# Tuning an antibody against a Cro/C1-type helix-turn-helix protein

The target is a bacterial Cro/C1-type HTH DNA-binding domain-containing protein.

Target sequence: MTDVVALRKCIEDSGMTMVFISNKTGMLRETLYNRLSDKKSDFKASEIIKLSDVLGLSNKERDAIFFANESELNSRTEDEAKEVV

Starting antibody Fv, with each chain numbered sequentially: VH: EVQLQESGPSLVKPSQTLSLTCSVTGDSITSKLWSWIRKFPGNKLEYMGYIYYDGDIFYHPSLKSRISITRDTSKNQHYLQLSSVTTEDTATYYCANNLWAYWGEGTLVTVSA VL: DIVLTQSPATLSVTPGDSVSLSCRASQSVQKKLHWYQQKSHESPRLLIKYASTLQSGIPSRFSGSGSGTDFTLSINSVETEDFGMYFCQQNEDDPITFGGGTKLEIK

Predicted structure:
Amino acid sequence: MTDVVALRKCIEDSGMTMVFISNKTGMLRETLYNRLSDKKSDFKASEIIKLSDVLGLSNKERDAIFFANESELNSRTEDEAKEVV
Amino acid sequence: EVQLQESGPSLVKPSQTLSLTCSVTGDSITSKLWSWIRKFPGNKLEYMGYIYYDGDIFYHPSLKSRISITRDTSKNQHYLQLSSVTTEDTATYYCANNLWAYWGEGTLVTVSA
Amino acid sequence: DIVLTQSPATLSVTPGDSVSLSCRASQSVQKKLHWYQQKSHESPRLLIKYASTLQSGIPSRFSGSGSGTDFTLSINSVETEDFGMYFCQQNEDDPITFGGGTKLEIK
């Protein structure tokens, strides 16, 4: 589950234009805004990778944002098994 | 506390290159978006260009042929070069962090023969 | 380029008056519209970010509203230190642009 509030803050703190983020991630601006408006948004794995890259997120920051509450509920299988990457 | 300070010559002759340095303390230039902005006589503000945390750069299209923005992450500095200046480039030049309201004090650069 | 049109160009008021400054974008900037104050011989000062979020350290008499293309900065009970230039700025699209400014001056 994505912490949409933390993600929005990270985008805002970056100062990047939404056009720049859209171009770097390949996500349409409308898709970005729709994802950010829904507290239960799911991002695809490819979107998480590209957003994390554009925003310069560490693995810890990425996990804190994109696997917040869902990470707590389902994290035992996904968190531990995938951290090697 | 984040602080920004512009430095460079205050007078440049037409056709020369304007070169300015922005020194940043209190934050890393790799963690945020950092920009060069100028204010013309008459209170018109223009973003000249900005450098993203990953080193990618946007230049204002009207300046693209004359502008260069670079950085030195080990010195925590950004640099502006504007070539082939004219009197129309006379302005106060600022470096800034766009969204947390940290601006340098600004430096007036006059282009005059 | 997204053009930001500010109105009025000049606003003359007496301290204690309440005022509203307008910024209109040539296309939607969603909520990525920010307001700055600049006094003579000073650097710009961020007042409002993302249309309506008050920047830390800015007096609560300042407020912002709007979305899309029409935005307003409001000052409730203008104080003498509020006179100066006010600019809006957008970062939805490249290039980042400023409005032409509104001068708030004493009547």

Every structure and outcome here comes from computational prediction, and no binding was measured.

## 1. Heavy-chain tyrosine 50 to arginine

Heavy-chain Tyr50, in CDR-H2, only grazes the target's Thr17. What happens when arginine takes its place?

The variant comes out ahead in the prediction and becomes the parent. Arg50 brushes the target's Thr17 and Phe20, while heavy-chain Tyr53 stops packing on target Met16 and heavy-chain Asp56 stops packing on target Lys24. These contacts do not explain the gain.

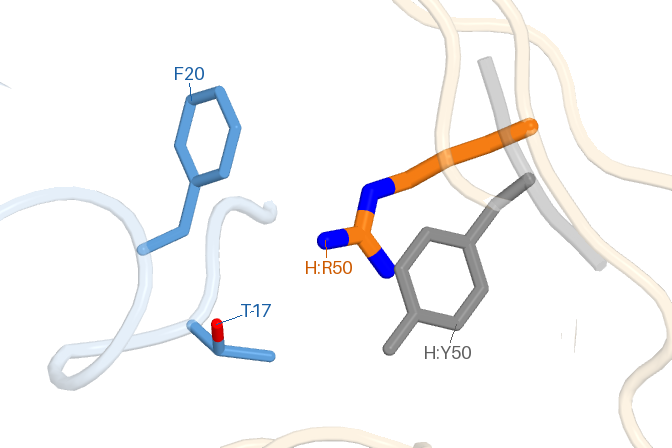
Heavy-chain tyrosine 50 (gray) to arginine (orange), with the target's Thr17 and Phe20 in blue. Here and below, any dashes link polar atoms that lie close in one sampled model; the description keeps to bonds found in a majority of the models.

## 2. Heavy-chain aspartate 56 to leucine

Heavy-chain Asp56, also in CDR-H2, forms a salt bridge with the target's Lys24. How does leucine compare?

It comes out behind in the prediction, so aspartate stays. Leu56 packs against Lys24 but cannot pair with its charge, which probably matters more here than nonpolar contact.

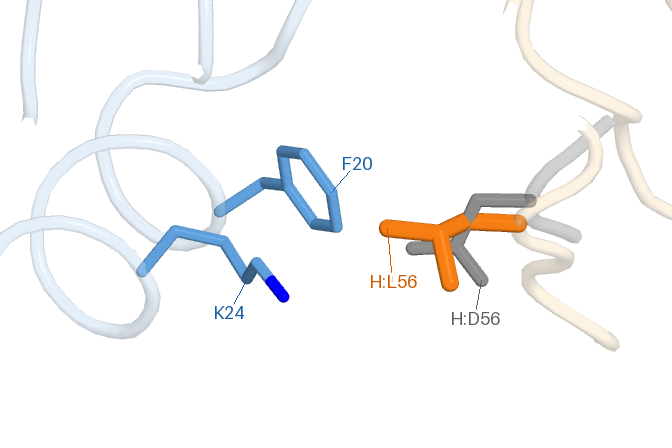
Heavy-chain aspartate 56 to leucine, with target Phe20 and Lys24.

## 3. Heavy-chain tyrosine 53 to glutamate

In the same loop, heavy-chain Tyr53 hydrogen-bonds to the backbone of target Asp53 and Gly56 and packs on Leu55 and Gly56. What does glutamate do here?

The prediction puts this variant far behind, and it is dropped. No reliable binding arrangement emerges. Glutamate plausibly suits the spot poorly because it lacks a ring, cannot donate hydrogen bonds to backbone carbonyls, and brings negative charge near the target's Asp53.

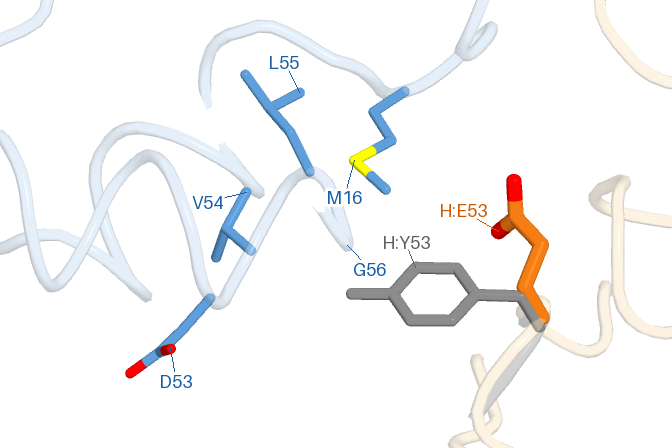
Heavy-chain tyrosine 53 to glutamate, overlaid on the parent's pose, with target Met16, Asp53, Val54, Leu55 and Gly56.

## 4. Heavy-chain tryptophan 100 to lysine

Heavy-chain Trp100, in CDR-H3, has no lasting contact with the target. Does changing it to lysine matter?

The variant comes out far behind, with no dependable modelled complex, and the parent stands. Target contacts offer no explanation. The position may support the loop or the pairing of the antibody's chains, where a charge could be disruptive.

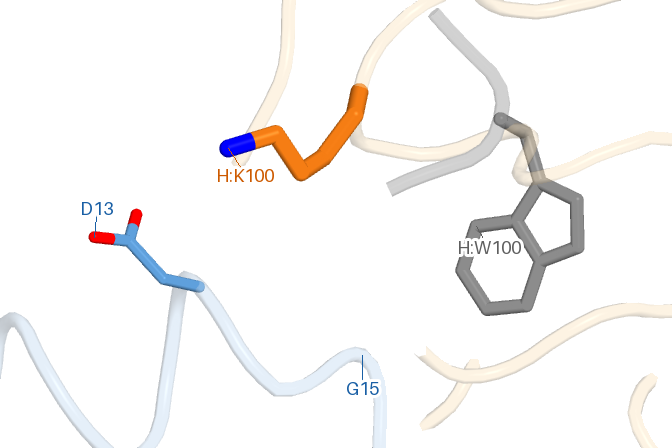
Heavy-chain tryptophan 100 to lysine, overlaid on the parent's pose, with target Asp13 and Gly15.

## 5. Light-chain aspartate 94 to glutamine

Light-chain Asp94, in CDR-L3, hydrogen-bonds to the target's Thr17 and packs on Thr17 and Val19. How does glutamine fare?

Far behind the parent in the prediction, it is set aside. The antibody can no longer be placed with confidence. Glutamine is longer and neutral, so the bond to Thr17 may depend on aspartate's short reach, its charge, or both.

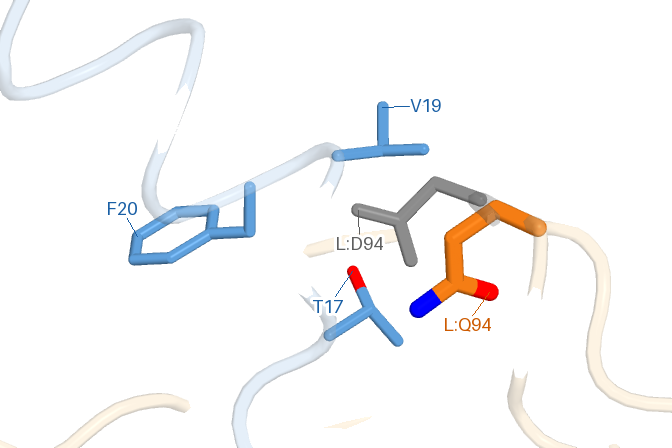
Light-chain aspartate 94 to glutamine, with target Thr17, Val19 and Phe20.

## 6. Heavy-chain asparagine 98 to serine, light-chain aspartate 93 to threonine

Heavy-chain Asn98, in CDR-H3, hydrogen-bonds to the backbone of target Asp13 and packs on Ser14. Light-chain Asp93, in CDR-L3, forms a salt bridge with target Arg29. What follows when serine and threonine replace them?

The pair comes out behind and is not kept. Ser98 still touches Ser14 and Thr93 rests on Val19, but the hydrogen bond and salt bridge are gone. Although heavy-chain Tyr53 gains contact with target Val54, light-chain Lys32 and Glu92 lose their hold on target Met18, and light-chain Asp94 stops packing on target Val19. The lost polar links may be responsible, but neither substitution can be singled out.

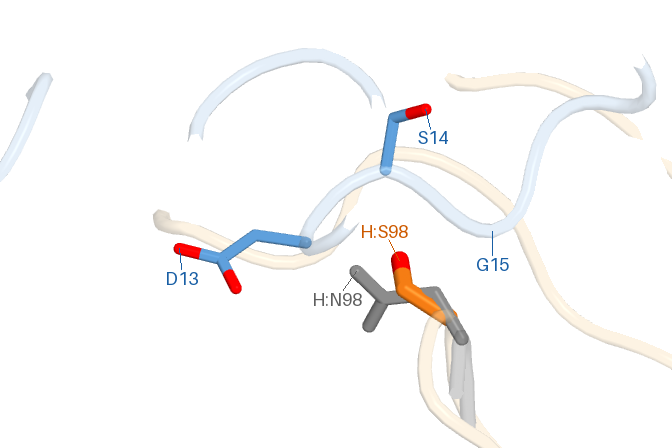
Heavy-chain asparagine 98 to serine, with target Asp13, Ser14 and Gly15.

## 7. Heavy-chain leucine 99 to aspartate, light-chain aspartate 93 to glutamate

Heavy-chain Leu99, in CDR-H3, packs on the target's Gly15, while light-chain Asp93 pairs with target Arg29. What is the effect of aspartate at the first position and glutamate at the second?

Together they come out far behind, with no trustworthy placement, and both are discarded. Aspartate near the target's acidic Glu12 and Asp13 is a possible cause, though glutamate's extra length could also contribute.

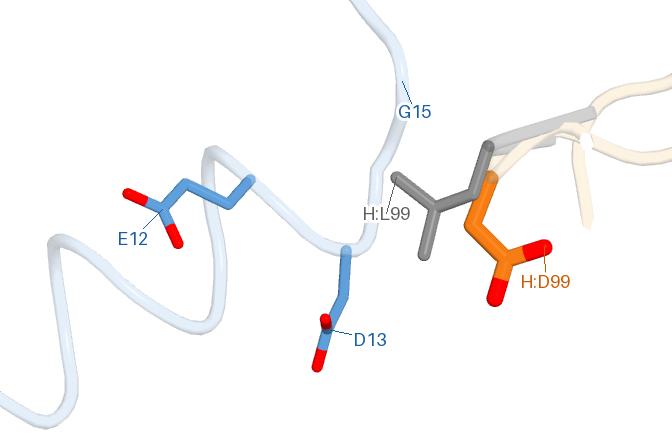
Heavy-chain leucine 99 to aspartate, overlaid on the parent's pose, with target Glu12, Asp13 and Gly15.

## 8. Heavy-chain tyrosine 53 to serine, light-chain aspartate 93 to isoleucine

Heavy-chain Tyr53 lies against target Leu55 and Gly56 and bonds to nearby backbone, and light-chain Asp93 still pairs with target Arg29. Where do serine and isoleucine leave the design?

They leave it far behind in the prediction, so the parent is unchanged. The modelled complex is too uncertain to read. Serine removes the ring and isoleucine removes the charge, and either loss could matter.

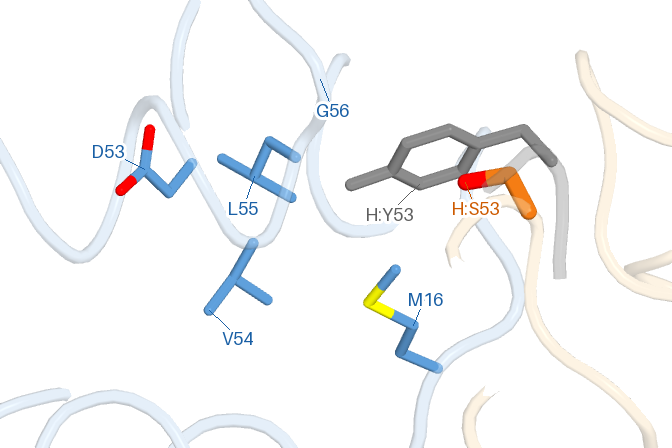
Heavy-chain tyrosine 53 to serine, with target Met16, Asp53, Val54, Leu55 and Gly56.

## 9. Heavy-chain leucine 99 to tyrosine, light-chain aspartate 94 to proline

Heavy-chain Leu99 touches target Gly15, and light-chain Asp94 bonds to target Thr17 and packs on Thr17 and Val19. How do tyrosine and proline perform in these places?

This variant comes out far behind and is dropped, lacking a credible docked position. Proline cannot reproduce aspartate's hydrogen bond, and tyrosine may crowd Gly15. Since changing position 94 alone was already costly, this says little about position 99.

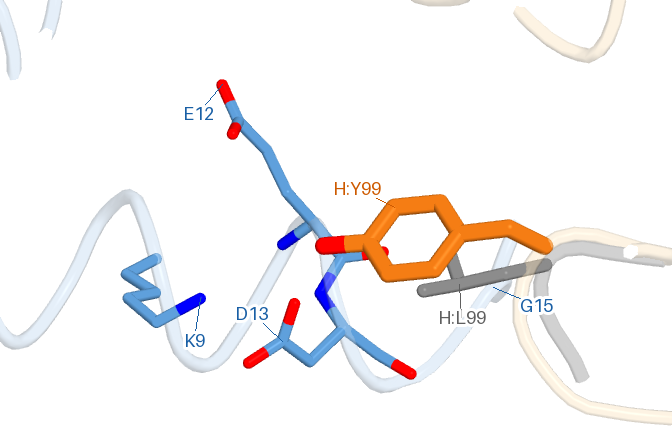
Heavy-chain leucine 99 to tyrosine, overlaid on the parent's pose, with target Lys9, Glu12, Asp13 and Gly15.

## 10. Heavy-chain tryptophan 100 to methionine, light-chain glutamine 30 to tyrosine

Heavy-chain Trp100 makes no persistent target contact, and light-chain Gln30, in CDR-L1, packs on the target's Tyr33. What comes of methionine and tyrosine here?

The combination comes out ahead, and both substitutions enter the parent. Met100 likewise has no regular target contact, while Tyr30 packs on Tyr33. A ring may offer that aromatic residue a better surface, and methionine, unlike lysine, keeps position 100 nonpolar. The credit cannot be divided between them.

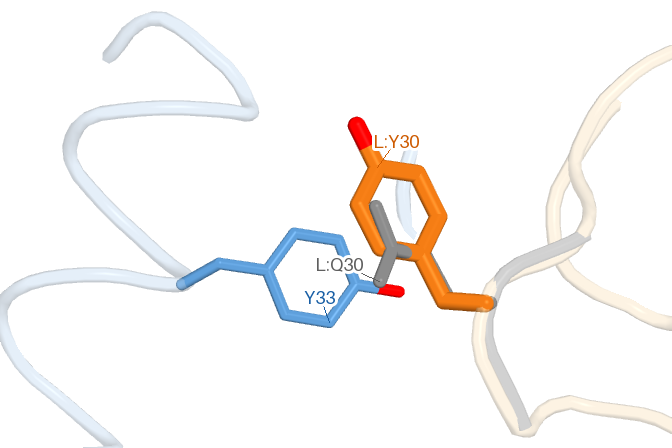
Light-chain glutamine 30 to tyrosine, with target Tyr33.

## 11. Light-chain tyrosine 50 to valine

Light-chain Tyr50, in CDR-L2, packs on the target's Glu12 and hydrogen-bonds to its backbone. What does valine change?

The prediction places the variant ahead, making it the new parent. Val50 keeps the packing without the hydrogen bond, and heavy-chain Asn98 loses its bond to target Asp13. However, light-chain Lys32 now bonds to the backbone of target Met16, and light-chain Lys49 forms a salt bridge with Asp13. The smaller side chain may let these lysines settle closer.

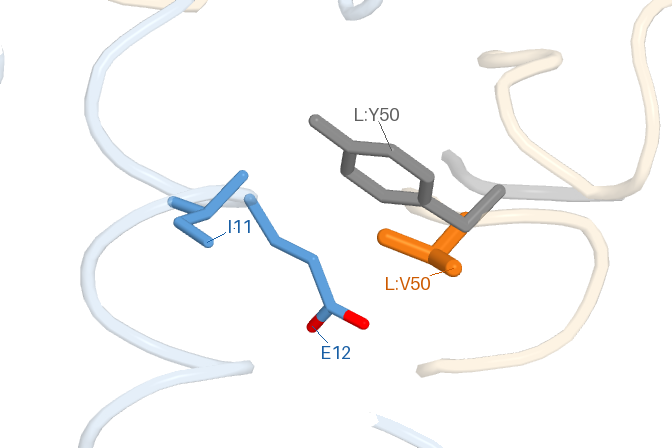
Light-chain tyrosine 50 to valine, with target Ile11 and Glu12.

## 12. Heavy-chain tyrosine 53 to histidine

In this parent, heavy-chain Tyr53 bonds to the backbone of target Asp53 and packs on Gly56. How does histidine compare?

The two come out about level, and tyrosine is retained. His53 bonds instead to the backbone of target Val54 and Gly56. Alongside the glutamate and serine variants, this suggests that a ring able to donate a hydrogen bond suits the position.

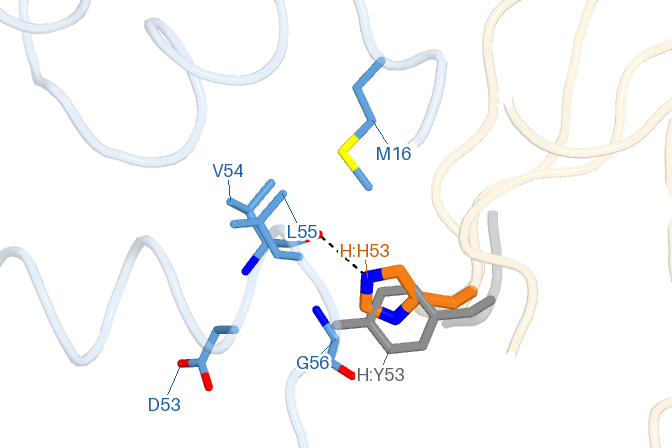
Heavy-chain tyrosine 53 to histidine, with target Met16, Asp53, Val54, Leu55 and Gly56.

## 13. Light-chain lysine 32 to arginine

Light-chain Lys32, in CDR-L1, bonds to the backbone of target Met16 and packs on Met18. Does arginine make a difference?

The prediction is essentially unchanged, so lysine stays. Arg32 makes the same contacts, probably because both residues carry a positive hydrogen-bond donor on a long stem.

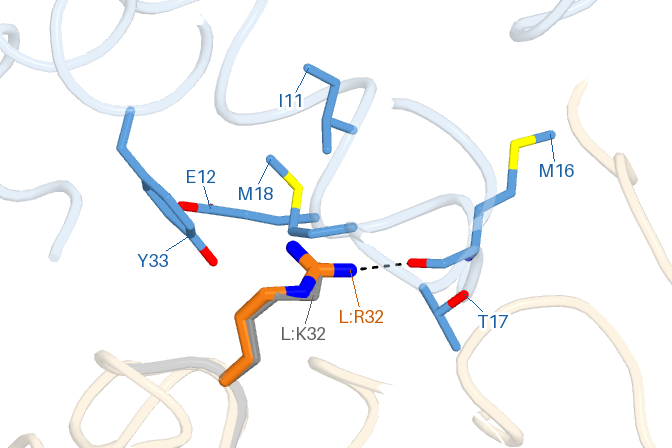
Light-chain lysine 32 to arginine, with target Ile11, Glu12, Met16, Thr17, Met18 and Tyr33.

## 14. Heavy-chain leucine 33 to methionine

Heavy-chain Leu33, in CDR-H1, packs on the target's Gly15 and Met16. What happens with methionine?

It roughly ties with the parent, which keeps leucine. Met33 touches the same residues, and light-chain Glu92 adds packing on target Arg29. A flexible nonpolar side chain of similar size seems to serve equally well.

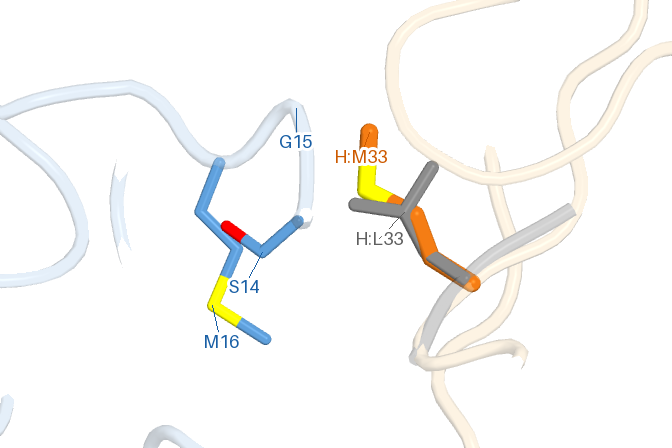
Heavy-chain leucine 33 to methionine, with target Ser14, Gly15 and Met16.

## 15. Heavy-chain leucine 33 to tyrosine

Heavy-chain Leu33 still rests on target Gly15 and Met16. What happens with tyrosine?

The variant comes out far behind and is not adopted. Tyr33 keeps the packing and bonds to Gly15's backbone, and heavy-chain Asn98 gains backbone bonds to target Asp13 and Ser14. Yet heavy-chain Lys32 loses its bonds to target Leu55 and Gly56, and heavy-chain Leu99 leaves Gly15. The bulky ring probably displaces its neighbours, at a cost the new bonds do not repay.

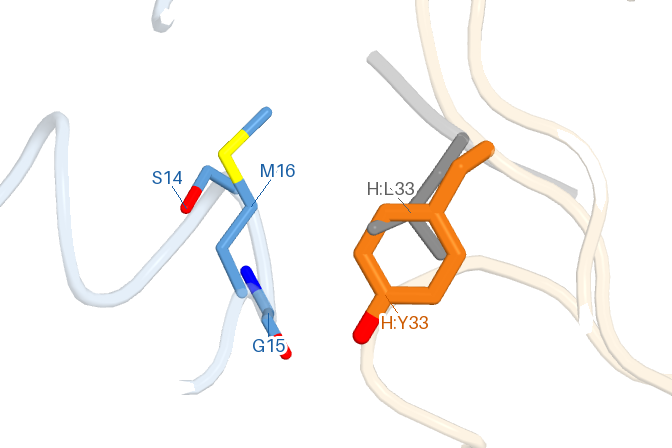
Heavy-chain leucine 33 to tyrosine, with target Ser14, Gly15 and Met16.

## The resulting design

The best design is variant 11, carrying heavy-chain Arg50 and Met100 and light-chain Tyr30 and Val50. It comes out far ahead of the start, with a confidently predicted interface.

Final sequences: VH: EVQLQESGPSLVKPSQTLSLTCSVTGDSITSKLWSWIRKFPGNKLEYMGRIYYDGDIFYHPSLKSRISITRDTSKNQHYLQLSSVTTEDTATYYCANNLMAYWGEGTLVTVSA VL: DIVLTQSPATLSVTPGDSVSLSCRASQSVYKKLHWYQQKSHESPRLLIKVASTLQSGIPSRFSGSGSGTDFTLSINSVETEDFGMYFCQQNEDDPITFGGGTKLEIK

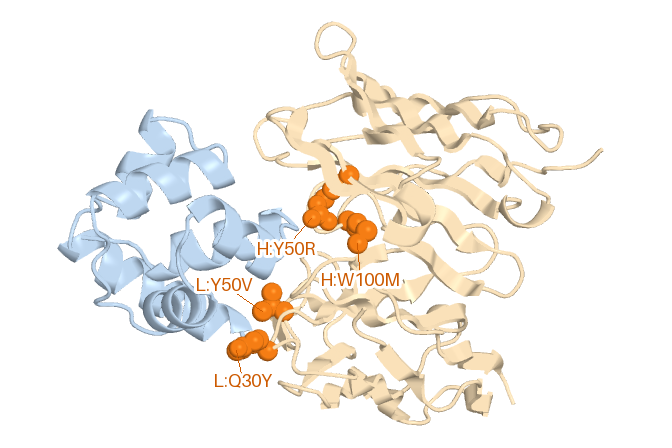
The whole final complex, with the target pale blue, the antibody pale orange and side chains that differ from the start as orange spheres.

## What the predictions favor

The modelled interface centres on the target's Gly15–Thr17 loop and its flanking helices. Against Gly15 and Met16, the predictions favor leucine or methionine at heavy-chain 33, with heavy-chain Leu99 and Tyr52 alongside. Target Thr17 prefers aspartate at light-chain 94, and Met16 and Met18 accept lysine or arginine at light-chain 32.

Around target Asp53 to Gly56, tyrosine or histidine suits heavy-chain 53, supported by the backbone bonds of heavy-chain Lys32. Complementary charges pair heavy-chain Asp56 with target Lys24, light-chain Glu92 with target Arg29, and light-chain Lys49 with target Asp13. Valine is favored over tyrosine at light-chain 50, and arginine over tyrosine at heavy-chain 50. Light-chain Tyr30, against target Tyr33, and heavy-chain Met100 are supported only as a pair.

The predictions argue against tyrosine at heavy-chain 33, glutamate at heavy-chain 53, leucine at heavy-chain 56, lysine at heavy-chain 100 and replacing light-chain Asp94. They also favor leaving heavy-chain Asn98 and Leu99 and light-chain Asp93 alone, though less certainly, since those were changed only in combinations.